# Reading a nanobody interface, edit by edit

The starting design is a 126-residue nanobody whose position on its target cannot be predicted with confidence. That target is a DUF3846 domain-containing protein from Burkholderia, possibly a single domain of it.

Target sequence: MVEVVRVNAQRETLALEGLTEFEILRALQNAVGGYIQVLRLRDGSIMVANEDGDIRNLPYNALASGLAGDQIVGDVVVMSDAEMRKYMGD

Starting nanobody: EVQLVESGGGLVQPGGSLRLSCAASGRTYILLTLAWFRQAPGQEREFVAGIKRFTGSTLYADSVRGRFTNSRDNSKNTLYLQMNSLRAEDTAVYYCAATSGRLRLSSITPSQFNYWGQGTLVTVSS

The predicted pose of the binder on its target:
């Protein structure tokens, strides 16, 4: 399940099924509030975060930071490796 | 997990052209930026050209702008560097690099890239 993990600890499903690659990119960018970076988590899942979050002084995301084992700021998207391959694979 | 393999290097005369290829394999779907770097003897690796996966936006070092063209084939698994109007200063080992992570466009450095090829030698000599 592809989820947006908000800084306020709310989780929301992000619907990517049926979207084109460009629409998926737009959905990910909208969810994180800018251009994206992709982080591989220790459990093999994927976190999509704002690539400029530290420069933009985005707020600390405690839940995302716990998942990543690292300081994460801003809203993020979390998905499985299989989902990443499905939606972002060539 | 991600593997990058360069090819196409060789010896070429000044003013000549050469096309480098970089084949990506493995978990390529996590990659956001593909790039070429080069390293001349006694120098640090320097950025040459990059391409962002989703926008297709290309970035070039000032020293190669107008002479080199970075592109991808439609499979998105092969990166090309077309090098025209080659000069002796272009002599270097050329590396393909890729990242899934943060990229600072104002200061592109080797430390921003997670995956590297072994390099292909380009020699430009008269």
């Amino acid at each position: 399940m592809v989820e947006v993990v908000r800084v306020n600890a709310q989780r929301e499903t992000l619907a990517l099924e049926g979207l084109t690659e460009f629409e998926i990119l737009r959905a990910l960018q909208n969810a994180v509030g800018g251009y994206i970076q992709v982080l591989r988590l220790r459990d093999g899942s994927i976190m999509v975060a704002n690539e400029d979050g530290d420069i933009r002084n985005l707020p600390y995301n405690a839940l995302a930071s716990g998942l990543a084992g690292d300081q994460i700021v801003g809203d993020v998207v979390v998905m499985s490796d299989a989902e990443m391959r499905k939606y972002m694979g060539d | 997990e991600v593997q990058l393999v360069e090819s196409g290097g060789g010896l070429v005369q000044p003013g000549g052209s050469l096309r480098l290829s970089c084949a990506a394999s493995g978990r390529t779907y996590i990659l956001l930026t593909l790039a070429w770097f080069r390293q001349a003897p006694g120098q640090e690796r320097e950025f040459v050209a990059g391409i962002k996966r989703f926008t297709g936006s290309t970035l070039y070092a000032d020293s190669v702008r107008g002479r080199f063209t970075n592109s991808r084939d439609n499979s998105k698994n092969t990166l090309y560097l077309q090098m025209n109007s080659l000069r002796a200063e272009d002599t270097a080992v050329y590396y393909c690099a890729a990242t899934s992570g943060r990229l600072r466009l104002s200061s592109i450095t080797p430390s921003q890239f997670n995956y590297w090829g072994q390099g292909t030698l380009v020699t430009v000599s008269s």

All structures and outcomes here come from comparing computed predictions, with nothing measured. Numbering runs sequentially along each chain. Edits are always in the binder, and each mutant is compared with the reference, the best design so far.

## 1. How do I30F, L34M, K52R and F54S fare together?

The mutant ranks worse. It alters CDR1 at 30 and 34 and CDR2 at 52 and 54, but neither design docks convincingly, so contacts cannot explain the drop.

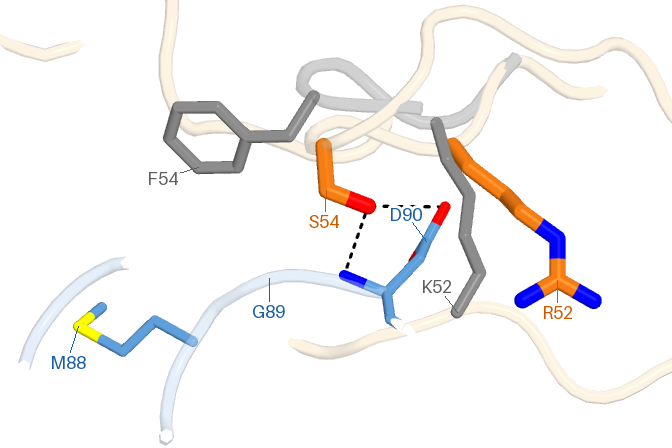
F54S and K52R near target M88, G89 and D90 (blue), with the old binder laid onto the new pose, old side chains gray and new ones orange. In every panel, a dashed line is a polar contact in that particular model; the text goes by what most predictions agree on, which may be fewer bonds.

## 2. What comes of combining I30F, T99S, S100T and F113M?

This set also ranks worse. With CDR1 and CDR3 edited together and the placement still uncertain, no single edit can be blamed.

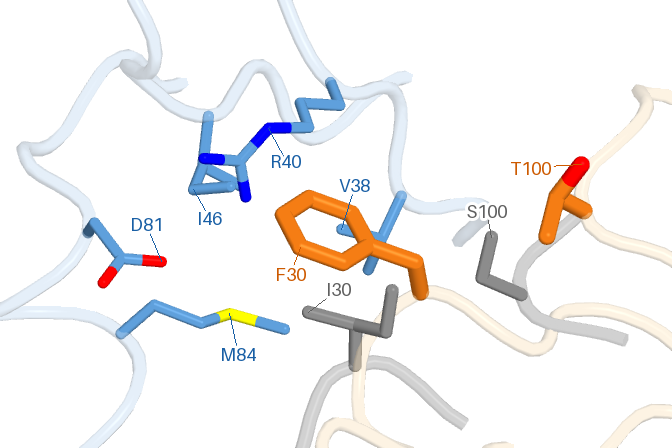
I30F and S100T with target V38, R40, I46, D81 and M84.

## 3. What do Y29H and R104K do?

They are predicted to diminish binding. The CDR1 ring shrinks and CDR3 keeps its positive charge, but there is no reliable pose to interpret.

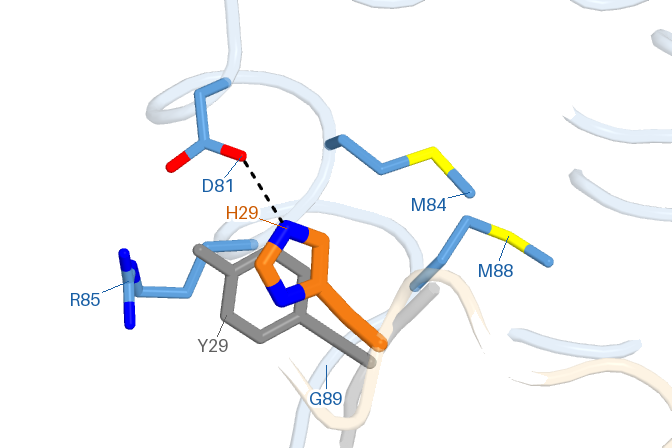
Y29H with target D81, M84, R85 and M88.

## 4. How does pairing L32I with F54T turn out?

The pair ranks better and becomes the reference. A credible pose appears, with binder I32 in CDR1 resting against target strand residues I36 and V38, and binder T54 in CDR2 touching I36. Compact, branched side chains plausibly suit this hydrophobic patch, though the two effects are not separated.

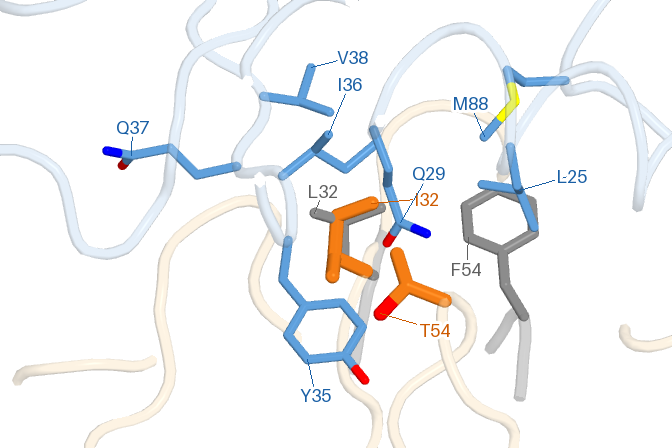
F54T and L32I with target L25, I36 and V38.

## 5. What happens with Y29W?

The mutant ranks far worse and loses its defined pose. Binder Y29 hydrogen-bonds to target D81 and R85 and lies against them and M84 and M88, all helical residues. Tryptophan is larger and lacks the hydroxyl, so it may not fit this particular arrangement.

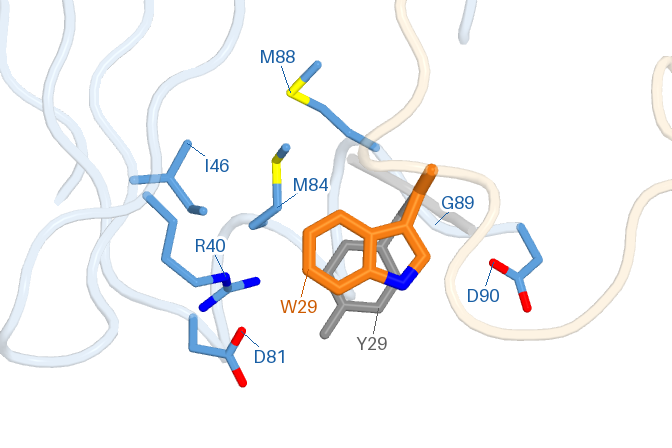
Y29W with target D81, M84 and M88.

## 6. What is the effect of R102Q plus R104K?

Binding is predicted to diminish, and the placement becomes uncertain. In the reference, binder R102 in CDR3 forms a salt bridge with target D54 and hydrogen-bonds to the backbone of target E51. Binder R104 has no consistent partner. Losing the charge at 102 is a plausible cause, but the edits are entangled.

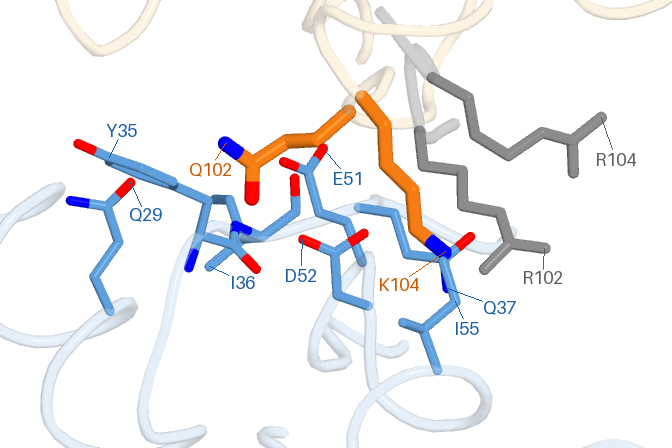
R102Q and R104K laid onto the earlier pose, with target Y35, E51 and D52.

## 7. And R102Q alone?

It ranks far worse, again without a dependable pose. Neutral glutamine cannot replace the salt bridge to target D54, which suggests that this reference leans on the arginine as an anchor.

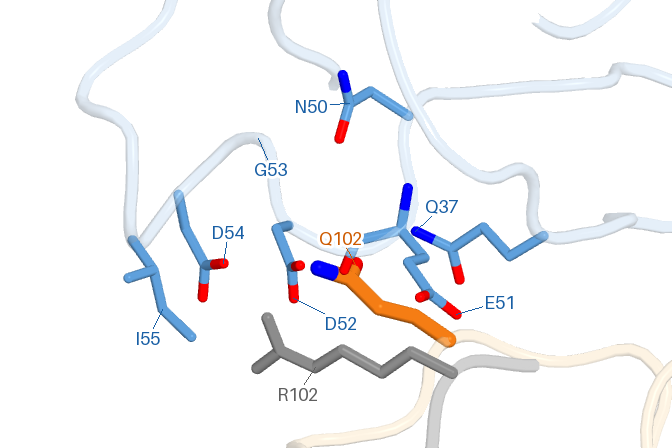
R102Q laid onto the earlier pose, with target E51, D52 and D54.

## 8. What does S100T do by itself?

The edit ranks worse, leaving the docking unresolved. Binder S100 in CDR3 touches target V38 and hydrogen-bonds to its backbone, partly through its own main chain. Threonine keeps the hydroxyl and adds a methyl group, which this loop arrangement may not accommodate.

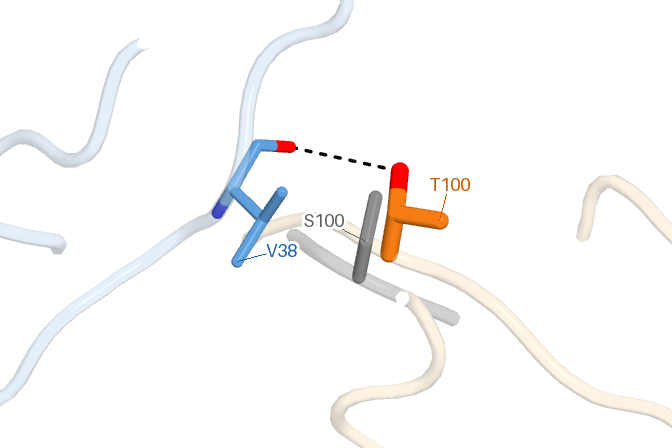
S100T with target V38.

## 9. How do R27H, Y29W, I32L and R102Q behave as a group?

Together they are predicted to boost binding, and all carry into the new reference, with position 32 back to leucine. The pose shifts.

In CDR1, R27 had a salt bridge to target D81 but sat near the like charges of target R40 and R85. H27 instead hydrogen-bonds to R40, probably easing repulsion. Binder W29 hydrogen-bonds to target D81 and lies against M84 and R85, while L32 keeps the contacts with target I36 and V38.

Binder Q102 pairs backbone to backbone with target I36, touches Y35 and hydrogen-bonds to Q29 and E51. Elsewhere, binder I30 reaches target V38, and binder R53 and R72 form salt bridges with target D90. Binder K52 loses its bridge to target E51, and R53 leaves target E21 and its close contact with M88.

Y29W and R102Q each hurt alone, so their value seems to depend on the surroundings. No single edit earns the credit.

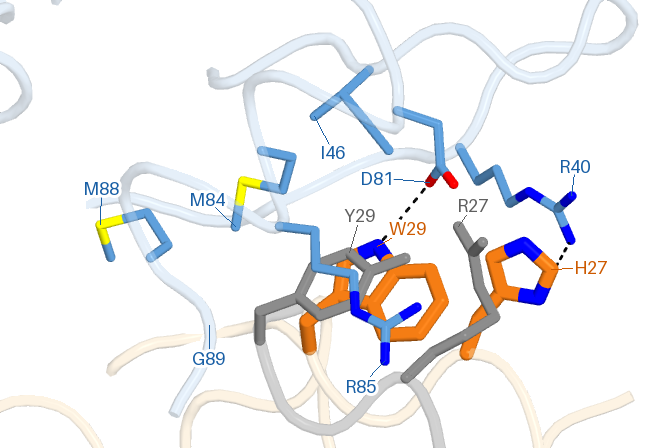
Y29W and R27H with target R40, D81, M84 and R85.

## 10. What follows from H27R with S100T?

The mutant ranks far worse and cannot be placed reliably. Arginine replaces the histidine bonded to target R40 and may bring back charge repulsion. Position 100 changes beside target V38 too, so the cause stays open.

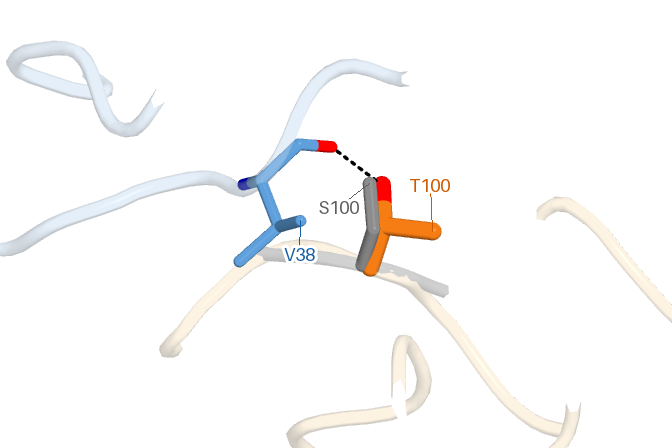
S100T with target V38.

## 11. Where do R53E and Q102I leave the design?

They leave it ranked far worse, with no settled pose. Binder R53 in CDR2 bonds to the backbone of target M88 and pairs with D90, which glutamate would be expected to repel. Isoleucine at 102 removes the amide that can bond to target Q29. Either change could matter.

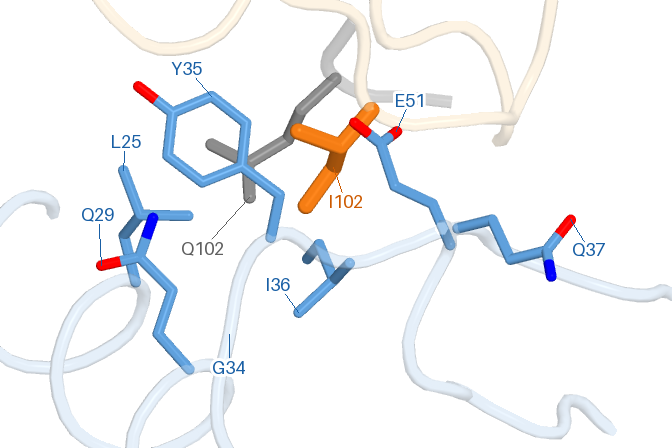
Q102I laid onto the earlier pose, with target Q29, Y35, I36 and E51.

## 12. How does W29F compare?

A large loss of binding is predicted, and the pose becomes doubtful. Phenylalanine stays aromatic but cannot donate a side-chain hydrogen bond to target D81. Tyrosine and tryptophan each bond to D81 in their own poses, suggesting that a ring alone is insufficient.

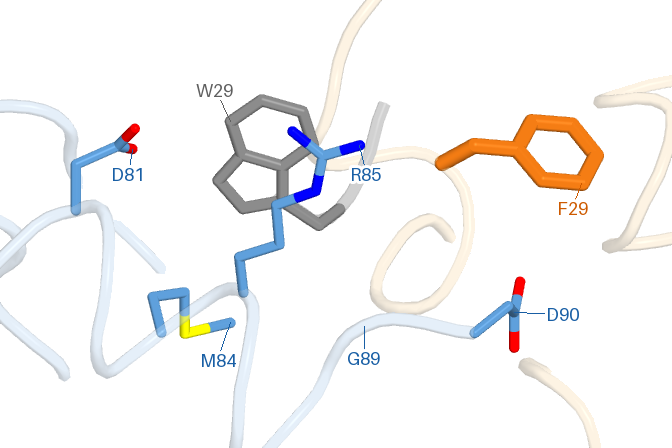
W29F laid onto the earlier pose, with target D81, M84 and R85.

## 13. What does S100T do on the present reference?

Here it ranks better and is kept. T100 makes the same contacts with target V38 as serine, so they do not explain the gain. The methyl group may steady the strand pairing in the shifted pose, although it hurt in the earlier one. This also points to H27R as the likelier problem in mutant 10.

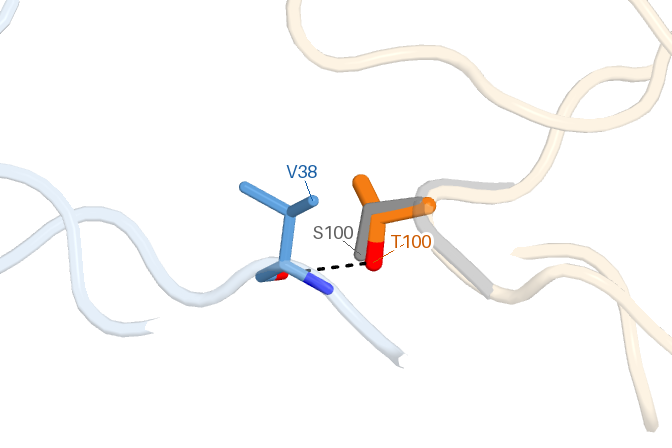
S100T with target V38.

## 14. What about R104K on its own?

Lysine ranks worse. Both residues lie against target Y35 and form a salt bridge with D52, and lysine even avoids the like charge of target R56. The contacts leave the loss unexplained, though arginine's flat guanidinium group may suit the tyrosine ring better.

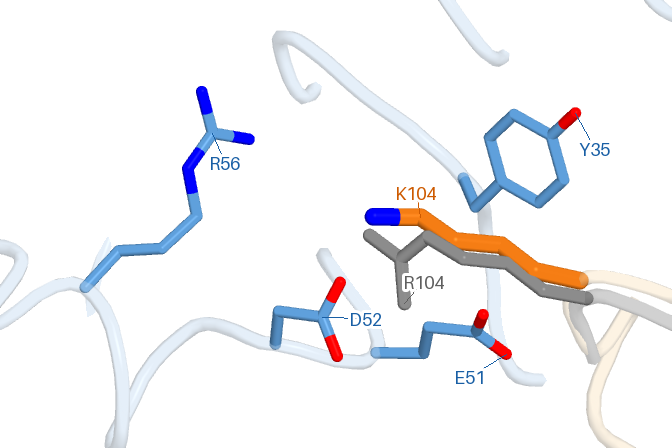
R104K with target Y35, D52 and R56.

## 15. What is the result of T54F?

Restoring phenylalanine is predicted to diminish binding. Binder T54 touches target L25, whereas F54 also reaches E21 and M88, and binder R53 regains its contacts with those two. More contact is not necessarily better: the ring may nudge CDR2 into a less favorable position.

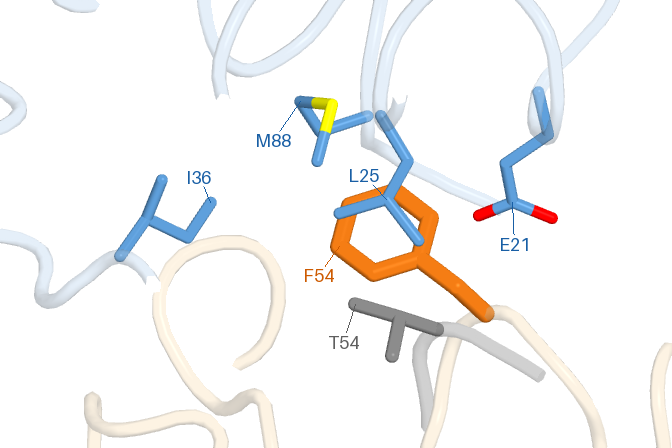
T54F with target E21, L25 and M88.

## 16. How do H27K and I30A affect the design?

This mutant ranks far worse, and its docking is uncertain. Lysine brings a positive charge toward target R40, while alanine trims the side chain covering target V38. Repulsion and lost hydrophobic contact are both plausible.

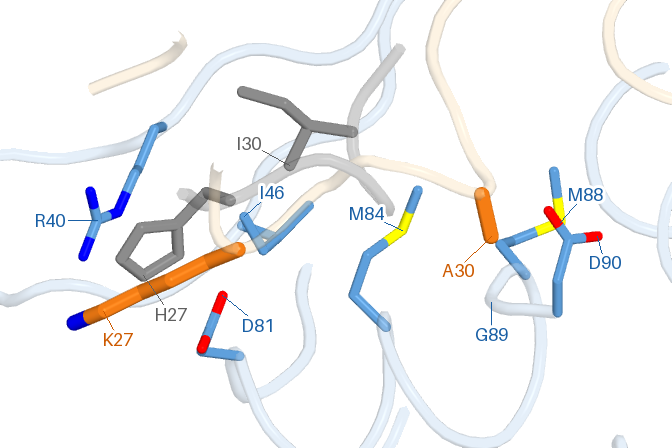
I30A and H27K laid onto the earlier pose, with target R40, D81 and M84.

## 17. What does G101M change?

It is predicted to boost binding and becomes the reference. Binder G101 in CDR3 only grazes target I36, Q37 and E51. Methionine settles against Q37 and E51, probably filling space that glycine leaves empty. Binder H27 also gains a hydrogen bond to target D81.

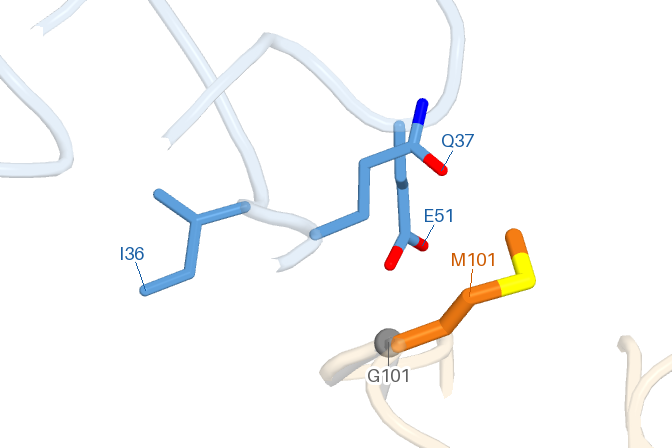
G101M with target I36, Q37 and E51.

## What this target wants from a binder

Mutant 17 is the best design overall, ranking far better than the start, with a confidently predicted interface. It carries R27H, Y29W, F54T, S100T, G101M and R102Q.

Final nanobody: EVQLVESGGGLVQPGGSLRLSCAASGHTWILLTLAWFRQAPGQEREFVAGIKRTTGSTLYADSVRGRFTNSRDNSKNTLYLQMNSLRAEDTAVYYCAATTMQLRLSSITPSQFNYWGQGTLVTVSS

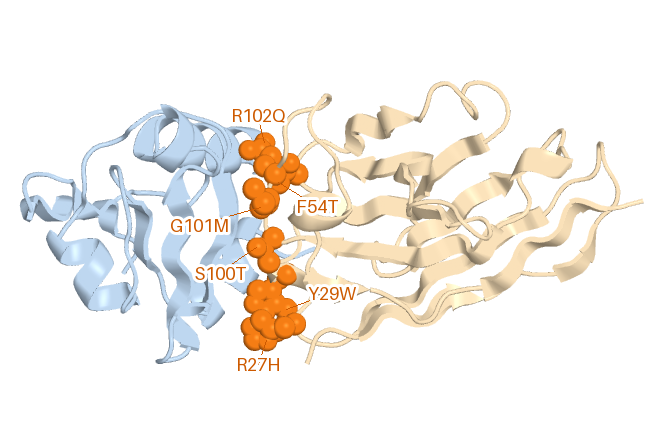
The final complex, with the target pale blue, the binder pale orange and side chains that differ from the start as orange spheres.

The predictions favor a CDR3 that pairs with the target's strand: binder T100 with target V38, and binder Q102 with target I36, its amide within reach of Q29. Between them, position 101 benefits from a long, flexible side chain against target Q37 and E51. Arginine is preferred to lysine at 104, beside target Y35 and D52.

In CDR1, they favor histidine at 27, near target R40 and D81, and an aromatic hydrogen-bond donor at 29, facing target D81, M84 and R85. Aliphatic binder residues 30 and 32 cover the target's I36 and V38 patch. Binder R53 and framework R72 supply positive charge to target D90, while position 54 does better with compact threonine beside target L25.

The predictions argue against phenylalanine at 29 or 54. Less certainly, since these edits came in pairs, they disfavor positive charge at 27, alanine at 30, an acid at 53 and isoleucine at 102. These preferences depend on the pose: Y29W, S100T and R102Q each rank worse alone in an earlier setting, yet all belong to the best design.